Scientist: An arginine sits at the end of a helix in this site, just before a short loop. The target is the exodeoxyribonuclease 7 small subunit from Planctomycetota, and the binder is a nanobody, numbered sequentially.

Target: MAKKPASTDSNPAAELSSDPSIARLGYEDAIRELEHLVESIERGDVGLEASLAAYKKGEQLLRHCKGLLDRAELTVREMSLAEAEQSAG

Starting nanobody: QVQLQESGGGLVQAGGSLRLSCAASGNLDDFSFMGWYRQAPGKEREFVAGIFRRVEVDADSVKGRFTISRDNAKNTVYLQMNSLKPEDTAVYYCAAVLKDERRIYWGQGTQVTVSS

How do they meet?

Colleague: The structures and outcomes here all come from computation, with no affinity measured. That arginine is target R43, and it faces CDR3, as does the loop's D45. The binder's CDR2 lies across a helical surface, nonpolar at target L37, A50 and A54 and acidic at D29 and E33. The nanobody's framework reaches target V46, E49 and K56. The starting design is our initial reference.

Scientist: Any binding penalty from F33V/R53Y/R54G/D58E?

Colleague: Yes, a large predicted penalty, with no reliable pose. In the reference, F33 in CDR1 rests on target V46, while R53 and R54 in CDR2 form salt bridges with target E33 and D29. D58 only grazes the target. Removing both positive charges beside an acidic patch may be costly, but the substitutions can't be judged separately.

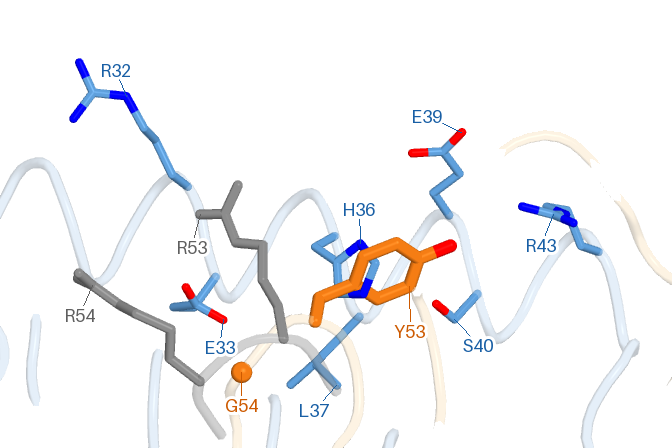
R53Y and R54G overlaid on the reference pose near target E33 and H36, with old side chains gray, new ones orange and target residues blue. The close-ups each come from a single predicted structure, whose polar contacts are dashed; the text goes by what most predictions agree on, which may be fewer bonds.

Scientist: Should I expect S32Q/V57L/V97W/R102Q to boost binding?

Colleague: No, expect a steep decline, as the model can't place this variant convincingly. V57 in CDR2 fits against target A53, A54 and K57, and V97 in CDR3 against D45, so larger residues may crowd them. S32 and R102, which meet target H36 and R43, change too.

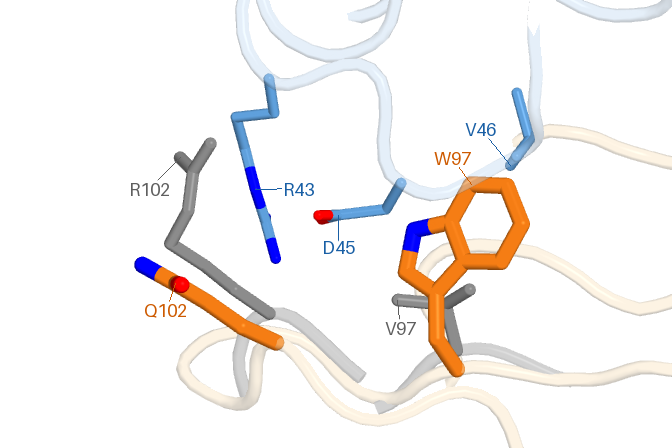
V97W and R102Q overlaid on the reference pose beside target R43, D45 and V46.

Scientist: How does V97T/I104L compare with the reference?

Colleague: It probably outperforms it, and becomes the new reference. Both CDR3 residues touch the target only lightly, T97 having given up valine's packing on target D45. Nearby, the binder's L98 gains a backbone hydrogen bond to target R43, though V57 loses target A54. Threonine may suit these charged surroundings and let the loop settle.

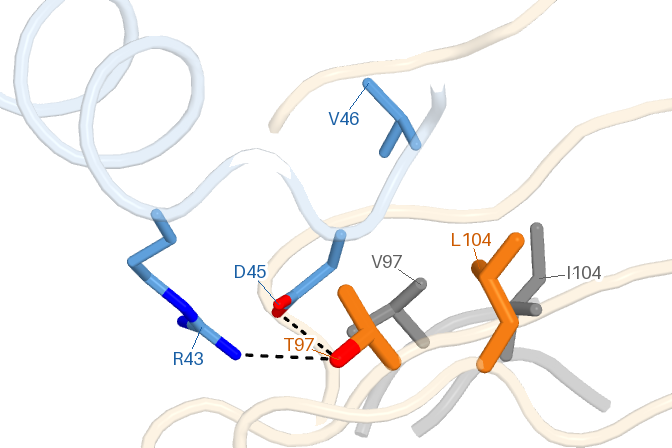
V97T and I104L beside target R43, D45 and V46.

Scientist: Is F52M/T97S likely to make the binder stickier?

Colleague: No, likely much less sticky. In CDR2, M52 keeps phenylalanine's contacts with target L37, S40 and A54 but loses V46. S97 gains hydrogen bonds to target R43 and D45. The lost packing might outweigh them, though that is only an inference.

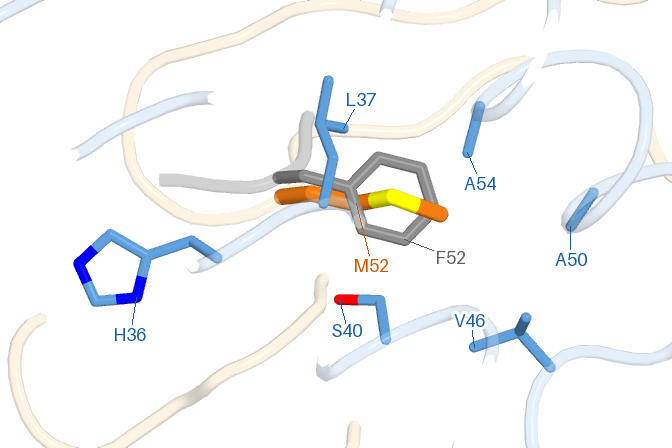
F52M among target L37, S40, V46 and A54.

Scientist: Does F52W/T97Y carry a binding penalty?

Colleague: Yes, a heavy one is predicted, and no credible complex emerges. F52 already packs among target L37, S40, V46 and A54, and T97 sits close to the target's loop. Either larger ring could be too much for the space.

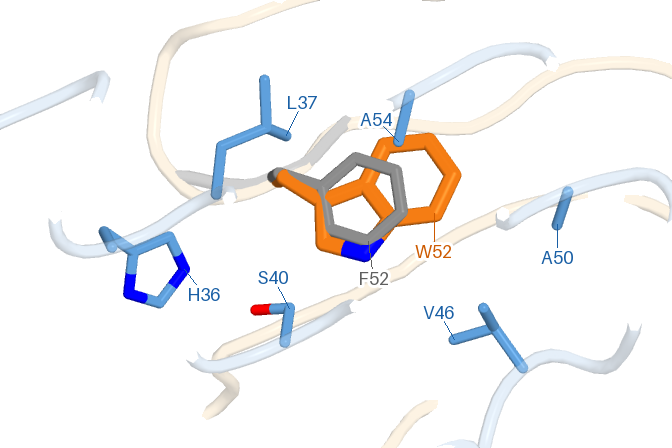
F52W overlaid on the reference pose among target L37, V46 and A54.

Scientist: Should I expect a boost from S32N/E56K/L98W/R102D?

Colleague: No, expect a sharp drop, with the pose uncertain. The reference's S32, L98 and R102 all engage target R43, so that cluster is disturbed from several sides. Aspartate opposite an arginine sounds attractive, but its effect is hidden here. E56K also puts a positive charge near target K57.

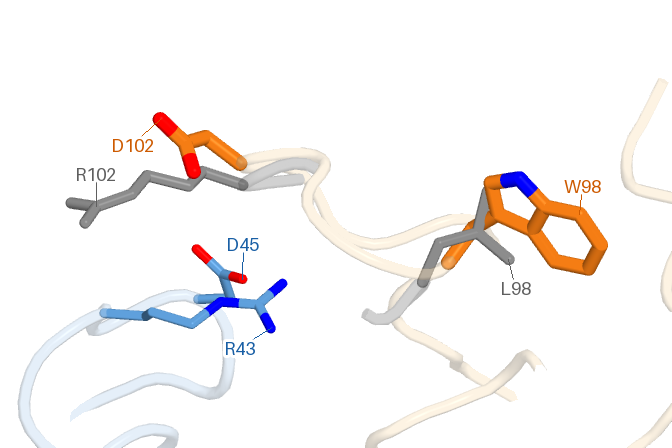
R102D and L98W overlaid on the reference pose near target R43 and D45.

Scientist: Evaluate F33P/R53Y/L104V against the reference.

Colleague: It probably underperforms by a wide margin, and has no dependable pose. The substitutions remove F33's ring from target V46 and R53's salt bridge to target E33, while L104 had little contact to lose. Proline could also distort CDR1.

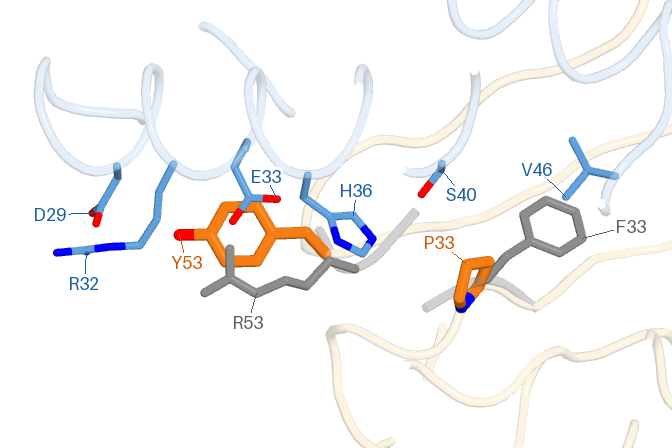
R53Y and F33P overlaid on the reference pose near target E33, H36 and V46.

Scientist: Would S32N/R54T/T97Q/L98P make it stickier?

Colleague: No, likely far less sticky. N32 rests on target S40, without serine's hydrogen bonds to H36 and R43. T54 loses the salt bridge to target D29. Q97 bonds to the backbone of target R43, but P98 loses leucine's backbone bond to that residue. The thinner bonding around R43 is a plausible cause.

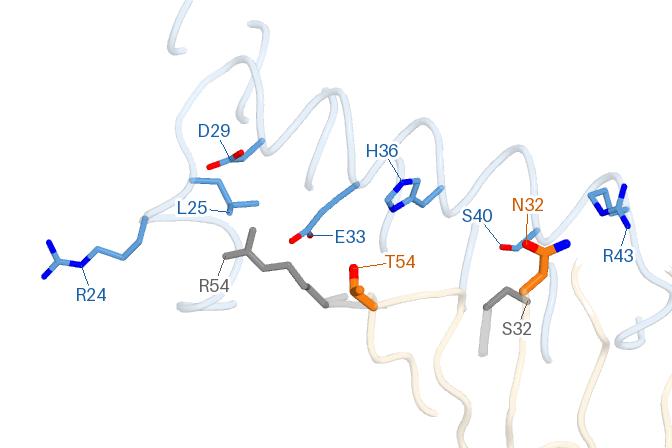
R54T and S32N near target D29, E33, H36, S40 and R43.

Scientist: Any binding penalty from S32N/R54I/T97Q/R103Y?

Colleague: Yes, a large one in the prediction. N32 now hydrogen-bonds to target H36 and S40, and I54 trades the salt bridge for packing on target L25 and E33. Q97 and Y103 only skim the surface. Again the binder's positions 32 and 98 lose their bonds to target R43, although the shared S32N and T97Q could both be involved.

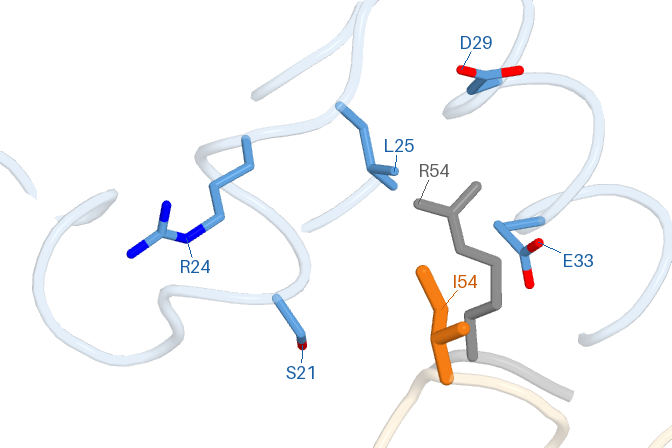
R54I near target L25, D29 and E33.

Scientist: Should F33W/F52D/K99W/R103K boost binding?

Colleague: No, expect a major decline, and the model finds no trustworthy placement. F52D puts a charge on a largely nonpolar patch, where shedding water would be expensive. The tryptophans add bulk where F33 meets target V46 and K99's backbone bonds to target R43, so there are several suspects. R103 is peripheral.

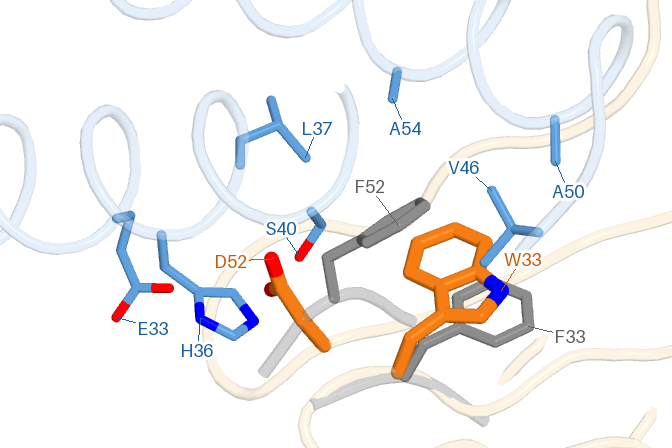
F52D and F33W overlaid on the reference pose near target L37, V46 and A54.

Scientist: How does R54T/E56P/T97S measure up?

Colleague: It probably beats the reference, and replaces it. T54 gives up the salt bridge to target D29, but escapes the like charge of target R24 and hydrogen-bonds to E33. P56 keeps the backbone bond to target K57 and may stiffen CDR2. S97 bonds to target R43 and D45. R54T and T97S each appeared in a poorer variant, so their company evidently matters.

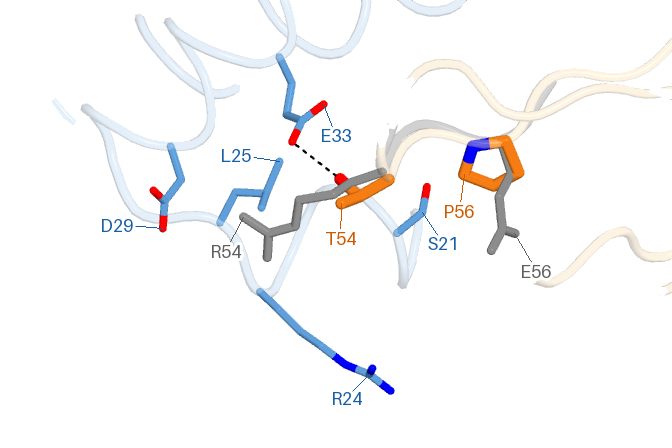
R54T and E56P near target S21, R24, D29 and E33.

Scientist: Is F31Y/F52M/R53Y/V55T likely to be stickier?

Colleague: Yes, likely stickier, and it becomes the reference. M52 loses target V46 but adds A50. Y53 swaps the salt bridge to target E33 for a hydrogen bond to E39, while packing on H36 and E39. T55 adds packing on target L37 and a hydrogen bond to H36. Y31 makes no lasting contact, and T54 lets go of target E33.

F52M and R53Y both featured in earlier setbacks. They may need these neighbors to fit, but no single substitution can take the credit.

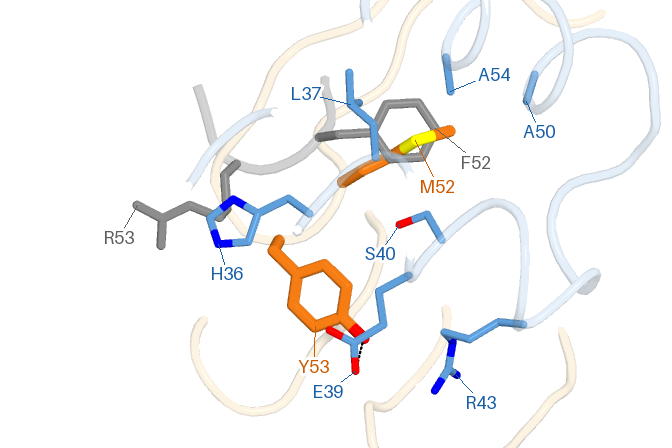
F52M and R53Y against target H36, L37, E39, A50 and A54.

Scientist: Is there a binding penalty for Y53I/R102Q?

Colleague: Yes, a severe one is predicted. I53 still packs on target H36 and E39, but has no hydroxyl to bond to E39. Q102 loses arginine's packing on target R43. Relieving that like-charge pairing doesn't rescue the variant, nor does a new bond from T54 to target H36.

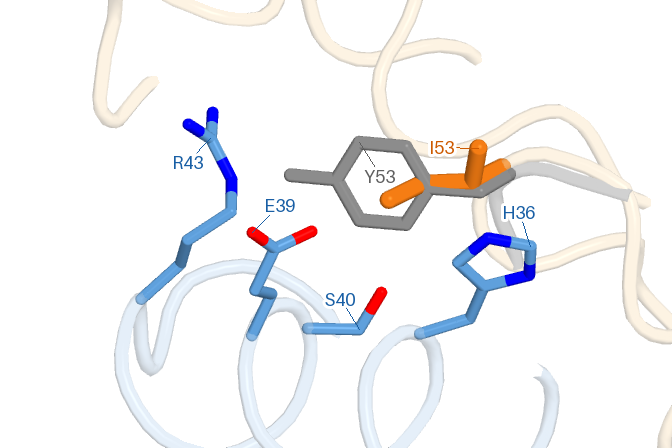
Y53I beside target H36 and E39.

Scientist: Should I expect S97K/L98T/R102S to help binding?

Colleague: No, expect a big decline. K97 packs on target D45, but loses serine's hydrogen bonds and brings a positive charge close to target R43. T98, S102 and the unchanged S32 all lose their hold on R43, which suggests that the arrangement around it matters.

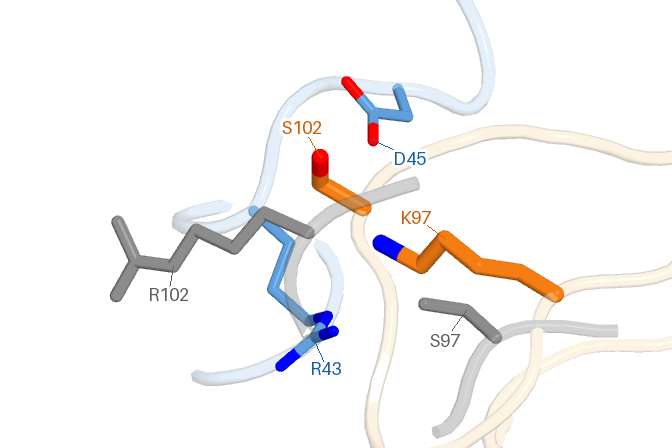
S97K and R102S beside target R43 and D45.

Scientist: Evaluate R103N/L104F for me.

Colleague: It probably matches the reference, which stays. F104 packs on target D45 and V46, which leucine only brushed, while N103 drifts out of contact. T55 shifts its packing from target K57 to H36. This end of CDR3 seems tolerant.

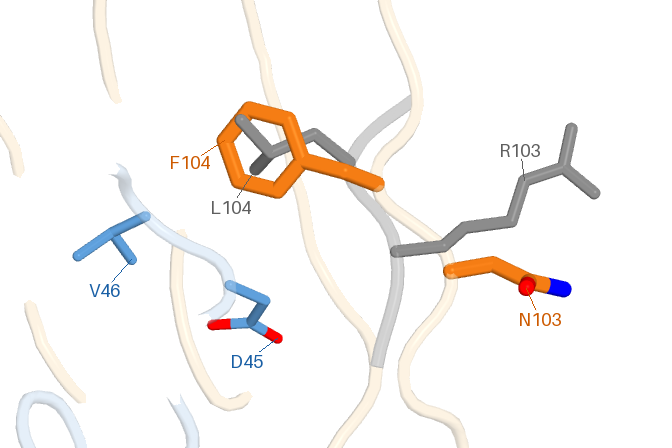
L104F and R103N beside target D45 and V46.

Scientist: Is V57Y/K99Q/E101R likely to add stickiness?

Colleague: No, it is likely much less sticky, with no well-defined pose. Tyrosine may not fit where V57 lies against target A53, A54 and K57. K99 and E101 bond to target R43 through their backbones, but E101R also reverses a charge beside that arginine and could repel it.

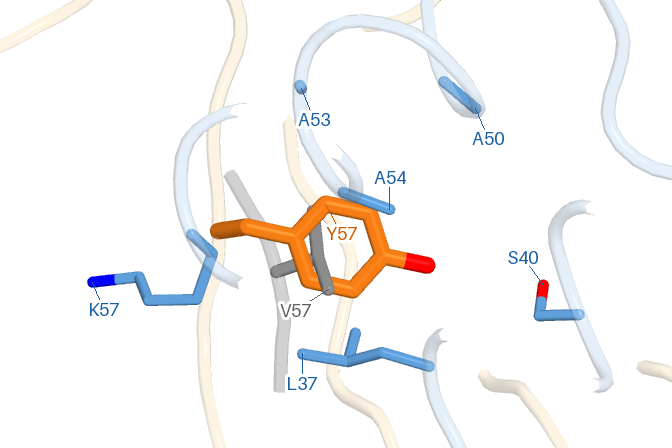
V57Y near target A53, A54 and K57.

Scientist: Any binding penalty from S97G/L98R?

Colleague: None predicted, and no bonus either, so the reference stands. G97 loses the hydrogen bonds to target R43 and D45, while R98 keeps the backbone bond to R43. Serine's bonds therefore look dispensable, at least in this pairing, and position 98 may count mainly for its backbone.

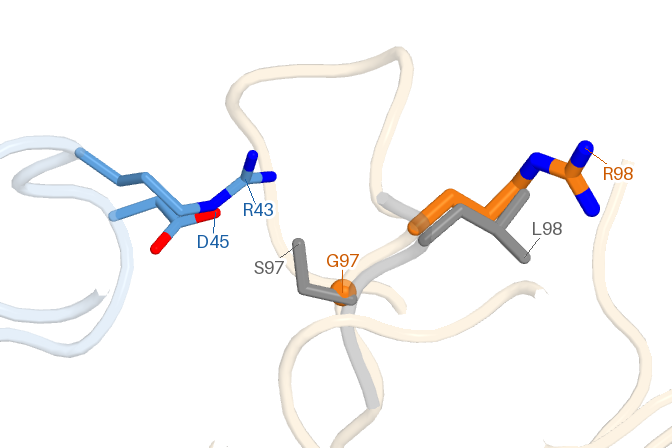
S97G and L98R beside target R43 and D45.

Scientist: Should I expect T55W/D58M/S97H to boost binding?

Colleague: No, expect a steep fall, without a convincing pose. T55 nestles among target E33, L37 and K57 and bonds to H36, leaving perhaps too little room for tryptophan. Histidine also enlarges position 97, while D58 has little direct contact.

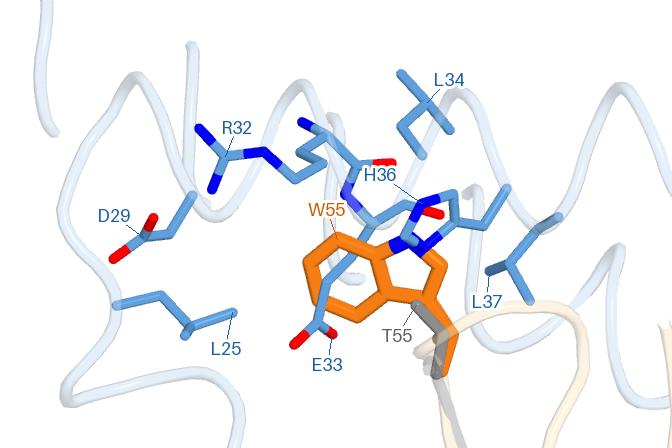
T55W overlaid on the reference pose near target E33, H36 and L37.

Scientist: Which design comes out best overall?

Colleague: The one carrying F31Y/F52M/R53Y/R54T/V55T/E56P/V97S/I104L. It is predicted to bind far better than the start, with a confidently modelled interface.

Final nanobody: QVQLQESGGGLVQAGGSLRLSCAASGNLDDYSFMGWYRQAPGKEREFVAGIMYTTPVDADSVKGRFTISRDNAKNTVYLQMNSLKPEDTAVYYCAASLKDERRLYWGQGTQVTVSS

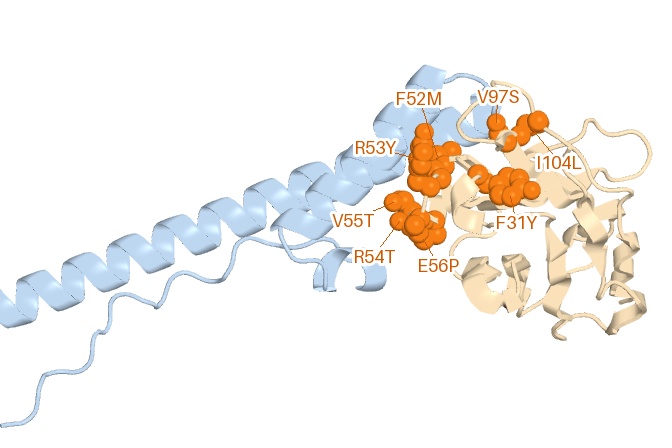
The whole final complex, with the target pale blue, the binder pale orange and the side chains that differ from the start as orange spheres.

Scientist: So what does this target want from a binder?

Colleague: The predictions favor surrounding target R43 with the binder's S32, R102 and the backbones of residues 98, 99 and 101, with a small residue at 97. On the helices, they favor a nonpolar side chain at 52 against target L37 and A54, tyrosine at 53 reaching E39, threonine at 55 beside H36, and compact valine at 57. Methionine at 52 and tyrosine at 53 succeed only in combination with other substitutions.

Every reference also keeps F33 on target V46 and the same framework residues. Y37 bonds to the backbone of target V46, F47 lies on target E49, A50 and A53, and D60 pairs with target K56. Those framework positions are never varied, so their worth is untested.

The predictions argue against bulky residues at 55, 57 or 97, tryptophan or a charge at 52, and anything that loosens the hold on target R43. Each warning comes from substitutions made together, so it applies most firmly to those combinations.